User: What surface does this 66-residue minibinder cover on its target, a DUF3887 domain-containing protein from Cellulophaga?

Target: MKNKFFLISICFLFTTANFSQSKKEVETYLNTLFQILEEKKTEEFYASLYPKLKEQIPVAQVNSFLGELHSNPNFKTEIKNFKTLAIGELVSDTDNAYTLVDYVSETHIEFTEEATQELIAKGTRHFKKLYGERYTYDADKKLIVTSKDFKILMVYEDQQWSHIPGVLKLRPFLNYWINDEIITRLFAEE

Starting binder: PSSNAYLVIYLSEAIPFILSKGPIEESVDKLISMLEEIKEESDEEISEEIDEILEELKDYKEFISS

Modelled complex:
Amino acid sequence: MKNKFFLISICFLFTTANFSQSKKEVETYLNTLFQILEEKKTEEFYASLYPKLKEQIPVAQVNSFLGELHSNPNFKTEIKNFKTLAIGELVSDTDNAYTLVDYVSETHIEFTEEATQELIAKGTRHFKKLYGERYTYDADKKLIVTSKDFKILMVYEDQQWSHIPGVLKLRPFLNYWINDEIITRLFAEE
Amino acid sequence: PSSNAYLVIYLSEAIPFILSKGPIEESVDKLISMLEEIKEESDEEISEEIDEILEELKDYKEFISS
Repeated sequence: MKNKFFLISICFLFTTANFSQSKKEVETYLNTLFQILEEKKTEEFYASLYPKLKEQIPVAQVNSFLGELHSNPNFKTEIKNFKTLAIGELVSDTDNAYTLVDYVSETHIEFTEEATQELIAKGTRHFKKLYGERYTYDADKKLIVTSKDFKILMVYEDQQWSHIPGVLKLRPFLNYWINDEIITRLFAEE
Repeated sequence: PSSNAYLVIYLSEAIPFILSKGPIEESVDKLISMLEEIKEESDEEISEEIDEILEELKDYKEFISS
């Protein structure tokens, strides 16, 4: 009698500790990902992708889109103020784990002294139209701030975390990589 | 799904990152042209995703053009 209750209590404690450690690992990964995005590290962002997704996206095509972007001198852009909105329930099998994450970030666009008033007027009209209530403008700082929500799938496979961006759009194709039962559990509370 | 489908979905989430580099008009025009070529080979679902990306890039291009 006493030994059965002790064994049950030990199993419960180990299960709880494993869940807490996995959540901390997801939070650590997200902080690294947010730093990569904030510091505009294109190669590190590509390297942080789920390996099986990277196999489908040749690095040469990514480099064609990202490799030689020349910066406009009329404004400075930053992505910052990242906030995790939700970390979903961890769904796992024997060796793998998965969770959906929602986060938000801000885009800050500061016009330089080189920007004309015509360009500033175009910019404020453009971003207000696109972002509506998620747009602000500070005329003293010449600063536009917008925000956007993101949903990603965190993937633990081969003893490492990675992520799949655009997971809602990729959902019909996830079964090429992830068991249908796990996908069903991940999206059960939509 | 083709490699282009995965690339398009990746880009649909990467647009804020791309635009955070503040690209000049010539760079944006190259991206637009590459996406228009991909669109011609794409099914309806992926073509709609490309149109959303193109709209964002064209709006940005209008913003930066004098």

Model: A broad, largely hydrophobic one. The binder's first helix lies across target Phe45, Leu49 and Leu170, its second covers target Phe65, and its third reaches target Phe75 and His126. All structures and binding effects here are predictions, with no binder made or tested.

User: The first trial makes binder substitutions Ile9Arg, Tyr10Lys and Glu49Leu. How does affinity compare with the start?

Model: Ile9 touches target Lys169, Leu170 and Phe173, Tyr10 sits among target Phe45, Leu49, Ile57 and Val62, and Glu49 salt-bridges target Lys169. Predicted affinity falls far short, so the start remains the current lead. No reliable pose emerges, but positive charges probably suit these greasy surfaces poorly.

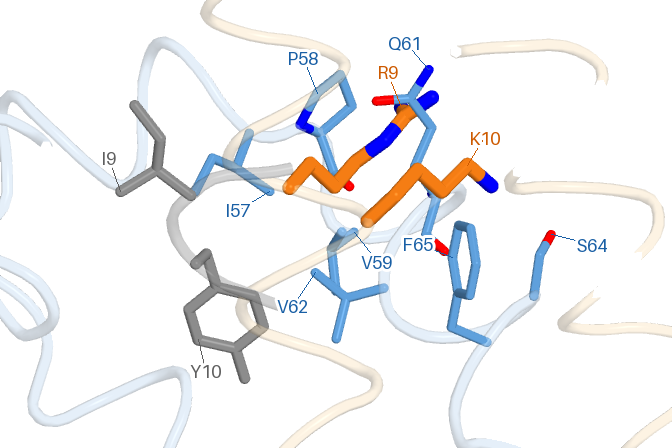
Ile9Arg and Tyr10Lys overlaid on the earlier pose near target Ile57, Val62 and Phe65, with old side chains gray, new ones orange and target residues blue. Each close-up shows one of several predicted models, with close polar atoms joined by dashes; the text goes by what most predictions agree on, which may be fewer bonds.

User: How do Ile18Arg and Ile38Val affect the thermodynamic favourability of binding?

Model: Ile18, in the first helix, touches target Leu66, while Ile38 has no steady partner. Predicted favourability goes down. Arg18 keeps that contact and hydrogen-bonds to target Thr42, but binder Leu11 leaves target Phe65. The long, charged arginine may disturb nearby packing.

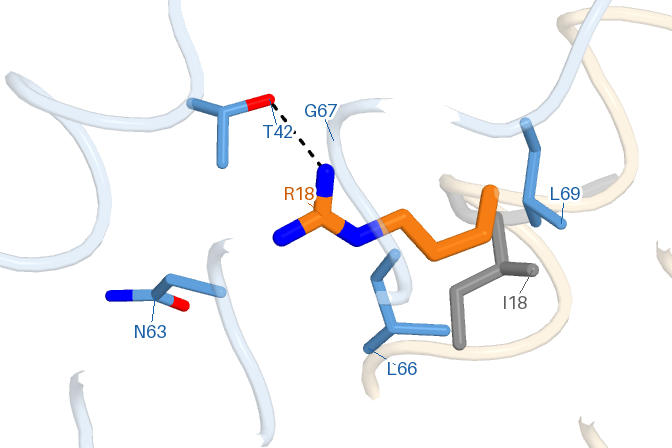
Ile18Arg beside target Thr42 and Leu66.

User: True or false: Tyr6Phe with Tyr10Phe would cost some binding.

Model: Tyr6 touches target Leu53, Gln56, Leu170 and Trp177, and Tyr10 occupies the pocket around target Leu49. False; predicted binding is retained, and the current lead stays. Phe10 keeps the same partners and Phe6 most of them, suggesting that neither hydroxyl is needed.

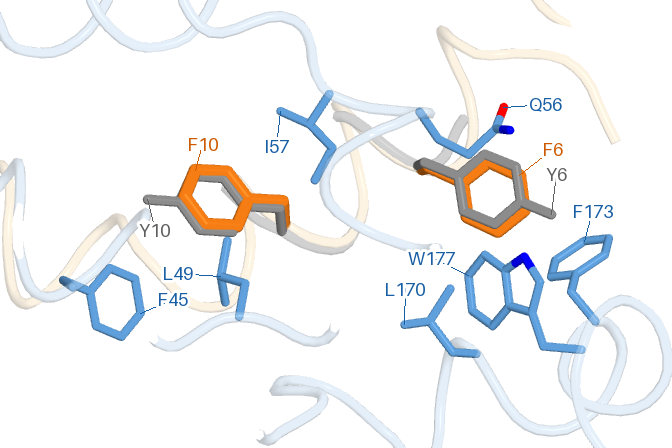
Tyr6Phe and Tyr10Phe among target Phe45, Leu49 and Trp177.

User: Should I expect Lys21Asn, Ile24Tyr and Phe63Tyr to boost binding?

Model: Lys21 hydrogen-bonds to target Thr42, loop residue Ile24 pairs backbones with target His70, and Phe63 nestles among target Phe75, Phe111 and Phe127. No, expect a decline. Both hydrogen bonds disappear, and Tyr63 loses target Phe111. A loosened loop or a hydroxyl in a nonpolar pocket could be responsible.

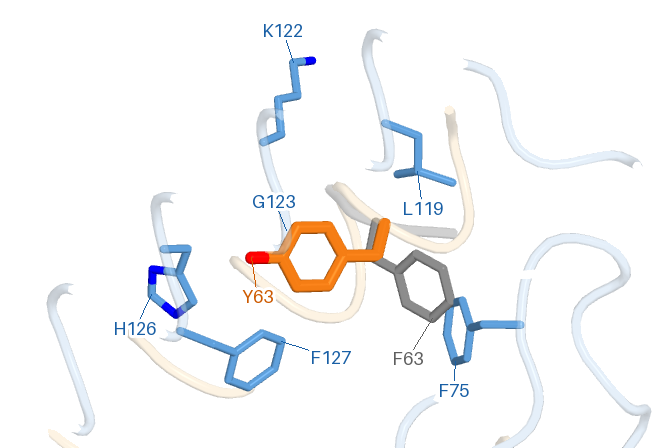
Phe63Tyr near target Phe75, His126 and Phe127, with the old binder overlaid on the new pose.

User: Would a variant with Lys21Met and Leu31Gln bind less well than the current lead?

Model: Lys21 contacts target Thr42, Leu69 and Ser71, and second-helix Leu31 rests on target Phe65. No, it is predicted to bind better, and becomes the current lead. Met21 trades target Thr42 for packing against target Lys40, while Gln31 keeps its partner. Removing a positive charge near that lysine may help, though neither substitution is isolated.

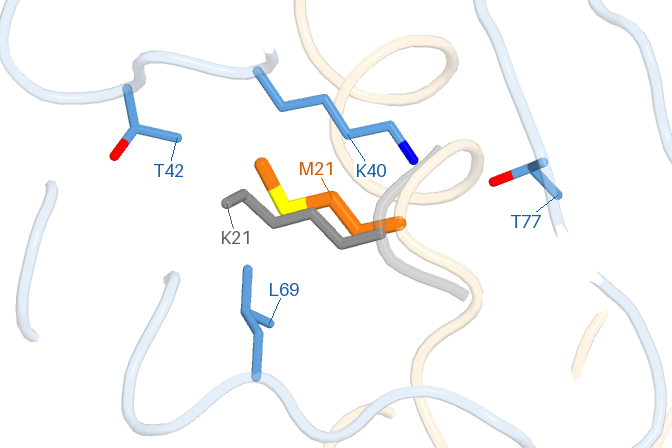
Lys21Met beside target Lys40, Thr42 and Leu69.

User: Is binding preserved, improved or reduced following Pro1Met, Tyr6Pro and Ser27Asp?

Model: Pro1 touches target Phe173 and Tyr176, Tyr6 covers the patch around target Trp177, and Ser27 hydrogen-bonds to the backbone of target Glu68. Predicted binding is improved, and all three carry forward. Met1 and Pro6 touch less than their predecessors, but Asp27 hydrogen-bonds to both backbone and side chain of target His70. That may anchor the second helix, while proline is often tolerated near a helix's start.

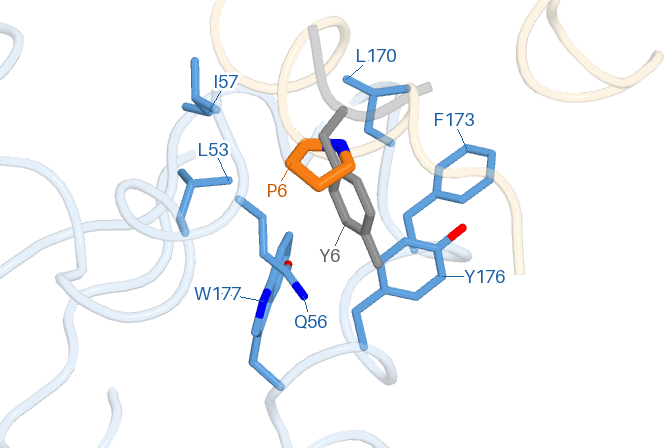
Tyr6Pro near target Gln56 and Trp177.

User: How does a variant with Ser20Asp and Glu49Val compare with the current lead in affinity?

Model: Ser20 touches target Ile79, its backbone bonding to target Lys40 and Thr77, and Glu49 now leans on target Leu170. The variant is predicted to fall short. Asp20 gains a hydrogen bond to target Thr107 but loses the one to target Lys40, and Val49 has no steady partner. Partly burying a carboxylate may cost more than the new bond repays.

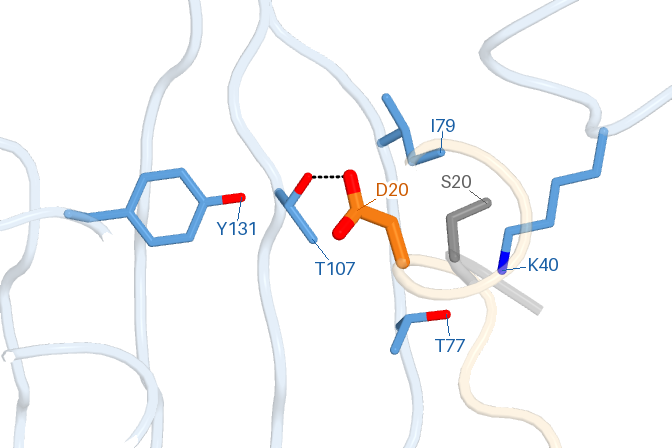
Ser20Asp among target Lys40, Ile79 and Thr107.

User: What do Phe17Glu and Ile64Thr do to the favourability of binding?

Model: First-helix Phe17 lies against target Leu37, Lys40, Thr42 and Phe45, and Ile64 against target Phe75. Computed favourability goes down. Glu17 leaves its pocket for target Ile79, while Thr64 keeps its partner. Both substitutions remove hydrophobic surface, a plausible cause.

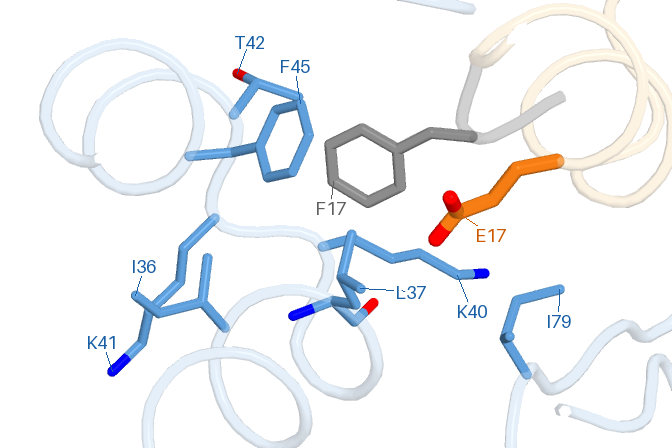
Phe17Glu near target Leu37, Phe45 and Ile79.

User: True or false: Phe17Tyr with Leu35Phe would weaken binding.

Model: Phe17 fills that same pocket, and Leu35 touches target Phe65. False; modelled binding holds, and the current lead is unchanged. Tyr17 also shifts to target Ile79, while Phe35 stays on target Phe65. Leaving the pocket therefore need not be costly, perhaps provided the side chain stays uncharged, although Phe35 could be compensating.

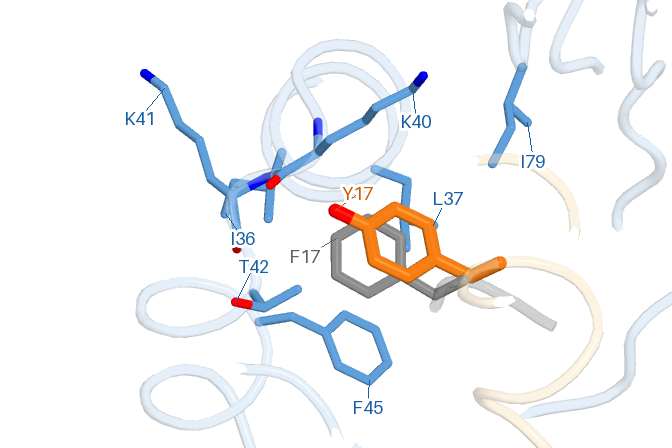
Phe17Tyr near target Leu37, Phe45 and Ile79.

User: Should I expect a boost from Asp27Tyr and Glu56Asp?

Model: Asp27 hydrogen-bonds to target His70, and third-helix Glu56 salt-bridges target Lys148. No, expect a steep decline. The variant cannot be placed with confidence. Tyrosine may be too bulky for the first interaction, or aspartate too short for the second.

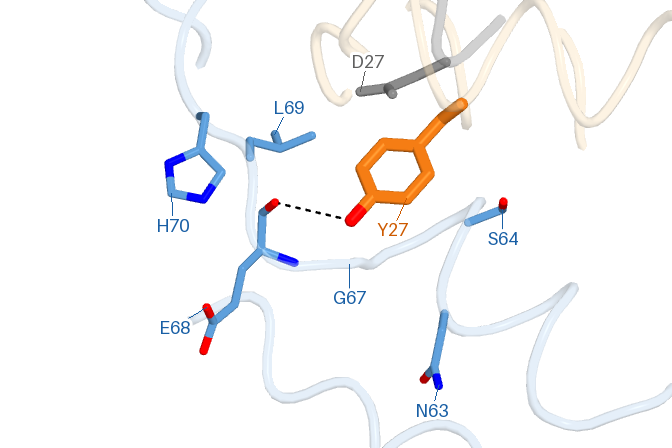
Asp27Tyr near target Leu69 and His70.

User: Would a variant with Ser20Asp, Ile24Asp and Glu49Val bind less well?

Model: Ser20 touches target Ile79, Ile24 target His70 and Asn72, and Glu49 target Leu170. Yes, less well, by prediction. Asp20 again bonds to target Thr107, and Val49 keeps its partner. Asp24 holds its backbone bond but loses target Asn72. Added charge around this loop may be unwelcome.

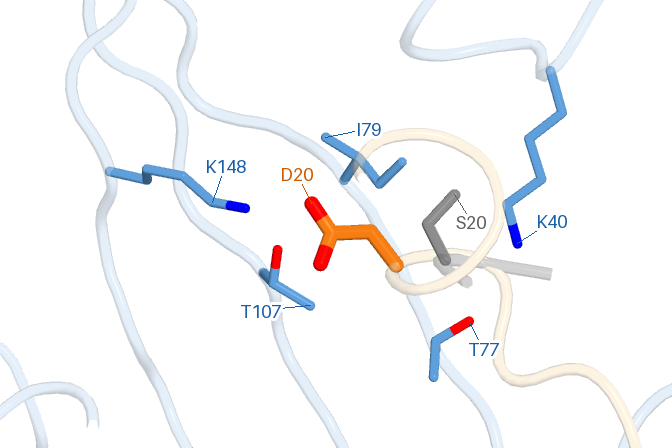
Ser20Asp beside target Thr77, Ile79 and Thr107.

User: Do Gly22Phe and Glu52Asp preserve, improve or reduce binding?

Model: Loop residue Gly22 pairs backbones with target Asn72, and Glu52 salt-bridges target Lys169. Predicted binding is greatly reduced. Both interactions vanish, and Phe22 lies on target Phe65, Leu66 and Gly67 instead. The turn may need glycine's flexibility, and the salt bridge glutamate's reach.

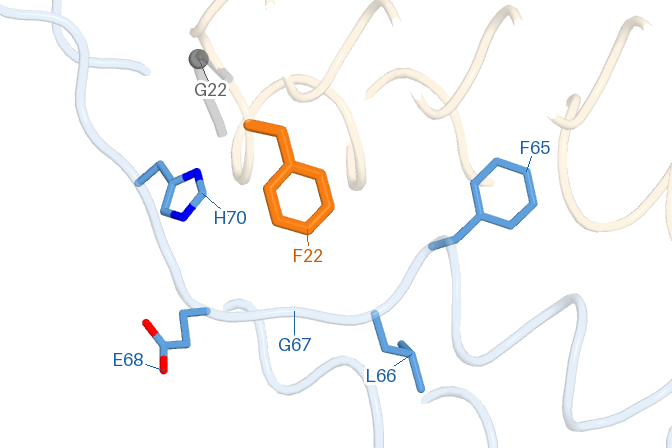
Gly22Phe near target Phe65, Leu66 and Gly67, with the old binder overlaid on the new pose.

User: With Pro6Asp, Ile15Leu and Glu49Met, how does affinity compare with the current lead?

Model: Pro6 touches target Gln56 and Trp177, Ile15 target Phe65, and Glu49 target Leu170. Predicted affinity falls far short. Asp6 loses the tryptophan, Leu15 has no steady contact, and Met49 moves to target Phe173. Poorer nonpolar packing along the first helix is a likely contributor.

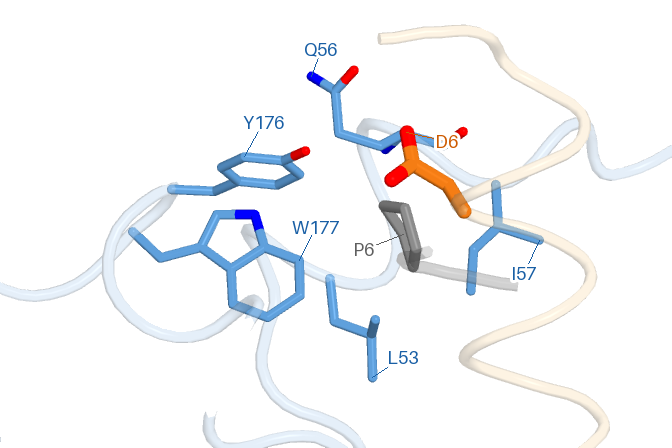
Pro6Asp near target Gln56 and Trp177.

User: How is the favourability of binding affected by Tyr10Phe and Ile64Val?

Model: Tyr10 sits among target Phe45, Tyr46, Leu49, Ile57 and Val62, and Ile64 touches target Phe75. Computed favourability goes up, making this the current lead. Phe10 contacts target Leu49, Ile57 and Leu66, Val64 keeps its partner, and binder Glu13 gains target His163. The ring may settle better without its hydroxyl, but Tyr10Phe brings no predicted gain alongside Tyr6Phe, so Val64 or the surrounding sequence may matter.

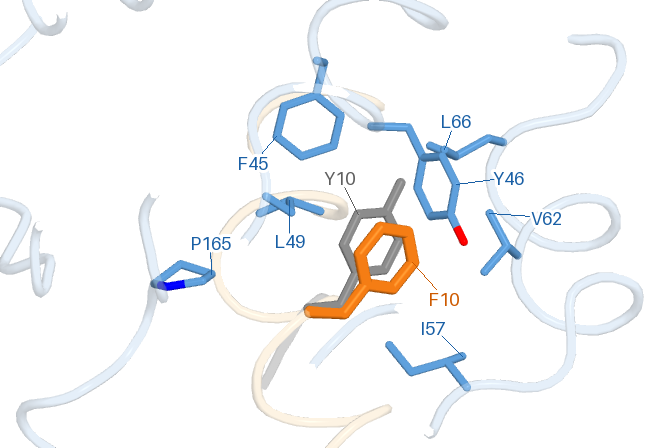
Tyr10Phe among target Leu49, Ile57 and Leu66.

User: True or false: Ser20Asp with Ile24Asp would cost this lead some binding.

Model: Ser20 touches target Ile79, and Ile24 lies against target His70 and Asn72. True, and the predicted loss is large. Both aspartates make only backbone hydrogen bonds, and binder Pro6 and Ile9 lose contacts farther away. The charges may shift how the first helix sits.

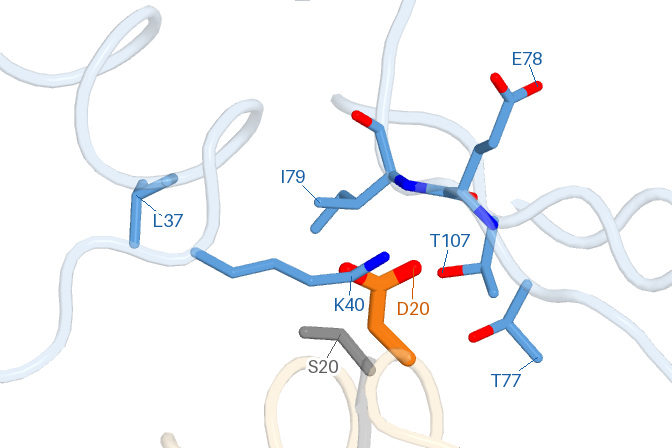
Ser20Asp near target Thr77 and Ile79.

User: Should I expect Ile24Asp and Met34Phe to boost binding?

Model: Ile24 holds target His70 and Asn72, while second-helix Met34 covers target Ser64 and Phe65. No, expect a sharp decline. Asp24 only grazes target His70, and Phe34 meets target Gln61 and Phe65. The loop probably loses its grip, though the rigid new ring could also contribute.

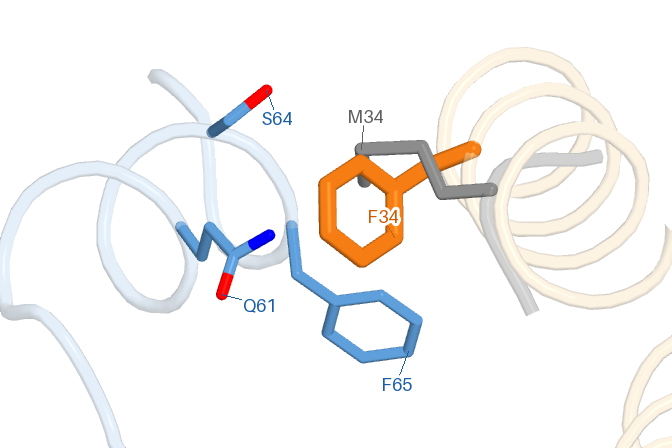
Met34Phe beside target Gln61, Ser64 and Phe65.

User: Would a variant with Ser20Asp and Ser47Ala bind less well?

Model: Ser20 touches target Ile79, while third-helix Ser47 has no steady partner. Yes, far less well, according to the prediction. Asp20 bonds to target Thr77 and Thr107, yet binder Pro6 loses target Trp177 and binder Val8 loses target Leu170. Ala47 also lacks a steady contact, making aspartate the likelier cause.

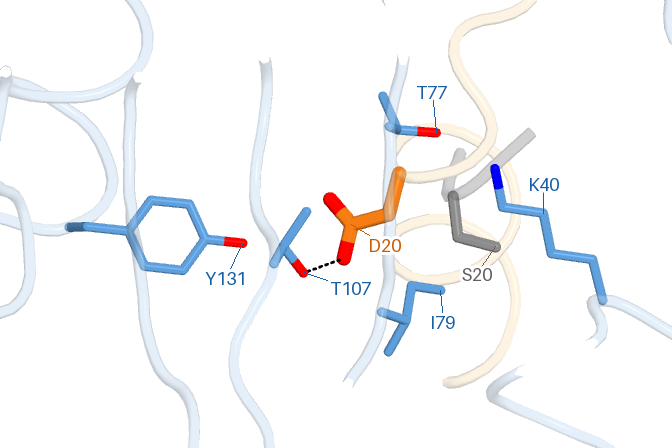
Ser20Asp among target Thr77, Ile79 and Thr107.

User: Which design is best overall?

Model: The one carrying Pro1Met, Tyr6Pro, Tyr10Phe, Lys21Met, Ser27Asp, Leu31Gln and Ile64Val. It is predicted to bind far better than the start, with a confidently modelled interface.

Final binder: MSSNAPLVIFLSEAIPFILSMGPIEEDVDKQISMLEEIKEESDEEISEEIDEILEELKDYKEFVSS

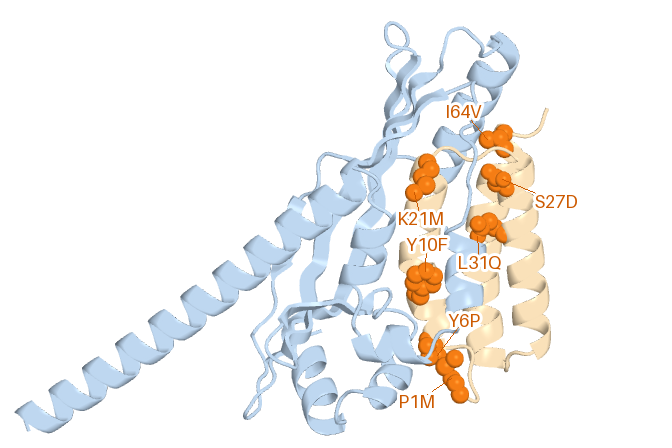
The whole final complex, with the target pale blue, the binder pale orange and side chains that differ from the start as orange spheres.

User: What does this target want from a binder?

Model: The predictions favor a hydrophobic face on the first helix, with Ile9 against target Leu170 and Trp177, Phe10 against target Leu49 and Ile57, and an aromatic residue at position 17. Binder Leu11, Ile18, Met34 and Leu35 surround target Phe65, while binder Phe63 fills the aromatic pocket by target Phe111.

Around the binder's loop, they favor a small, neutral Ser20, a nonpolar Met21, Gly22 and Ile24 pairing with the target backbone, and Asp27 bonding to target His70. Binder Glu52 and Glu56 supply long acidic side chains for target Lys169 and Lys148.

They disfavor variants with charges at binder positions 6, 9, 10, 17 or 18, aspartate at 20 or 24, bulky rings at 22 or 27, or shortened acids at 52 or 56. Every trial combines substitutions, so each single-position preference remains an inference.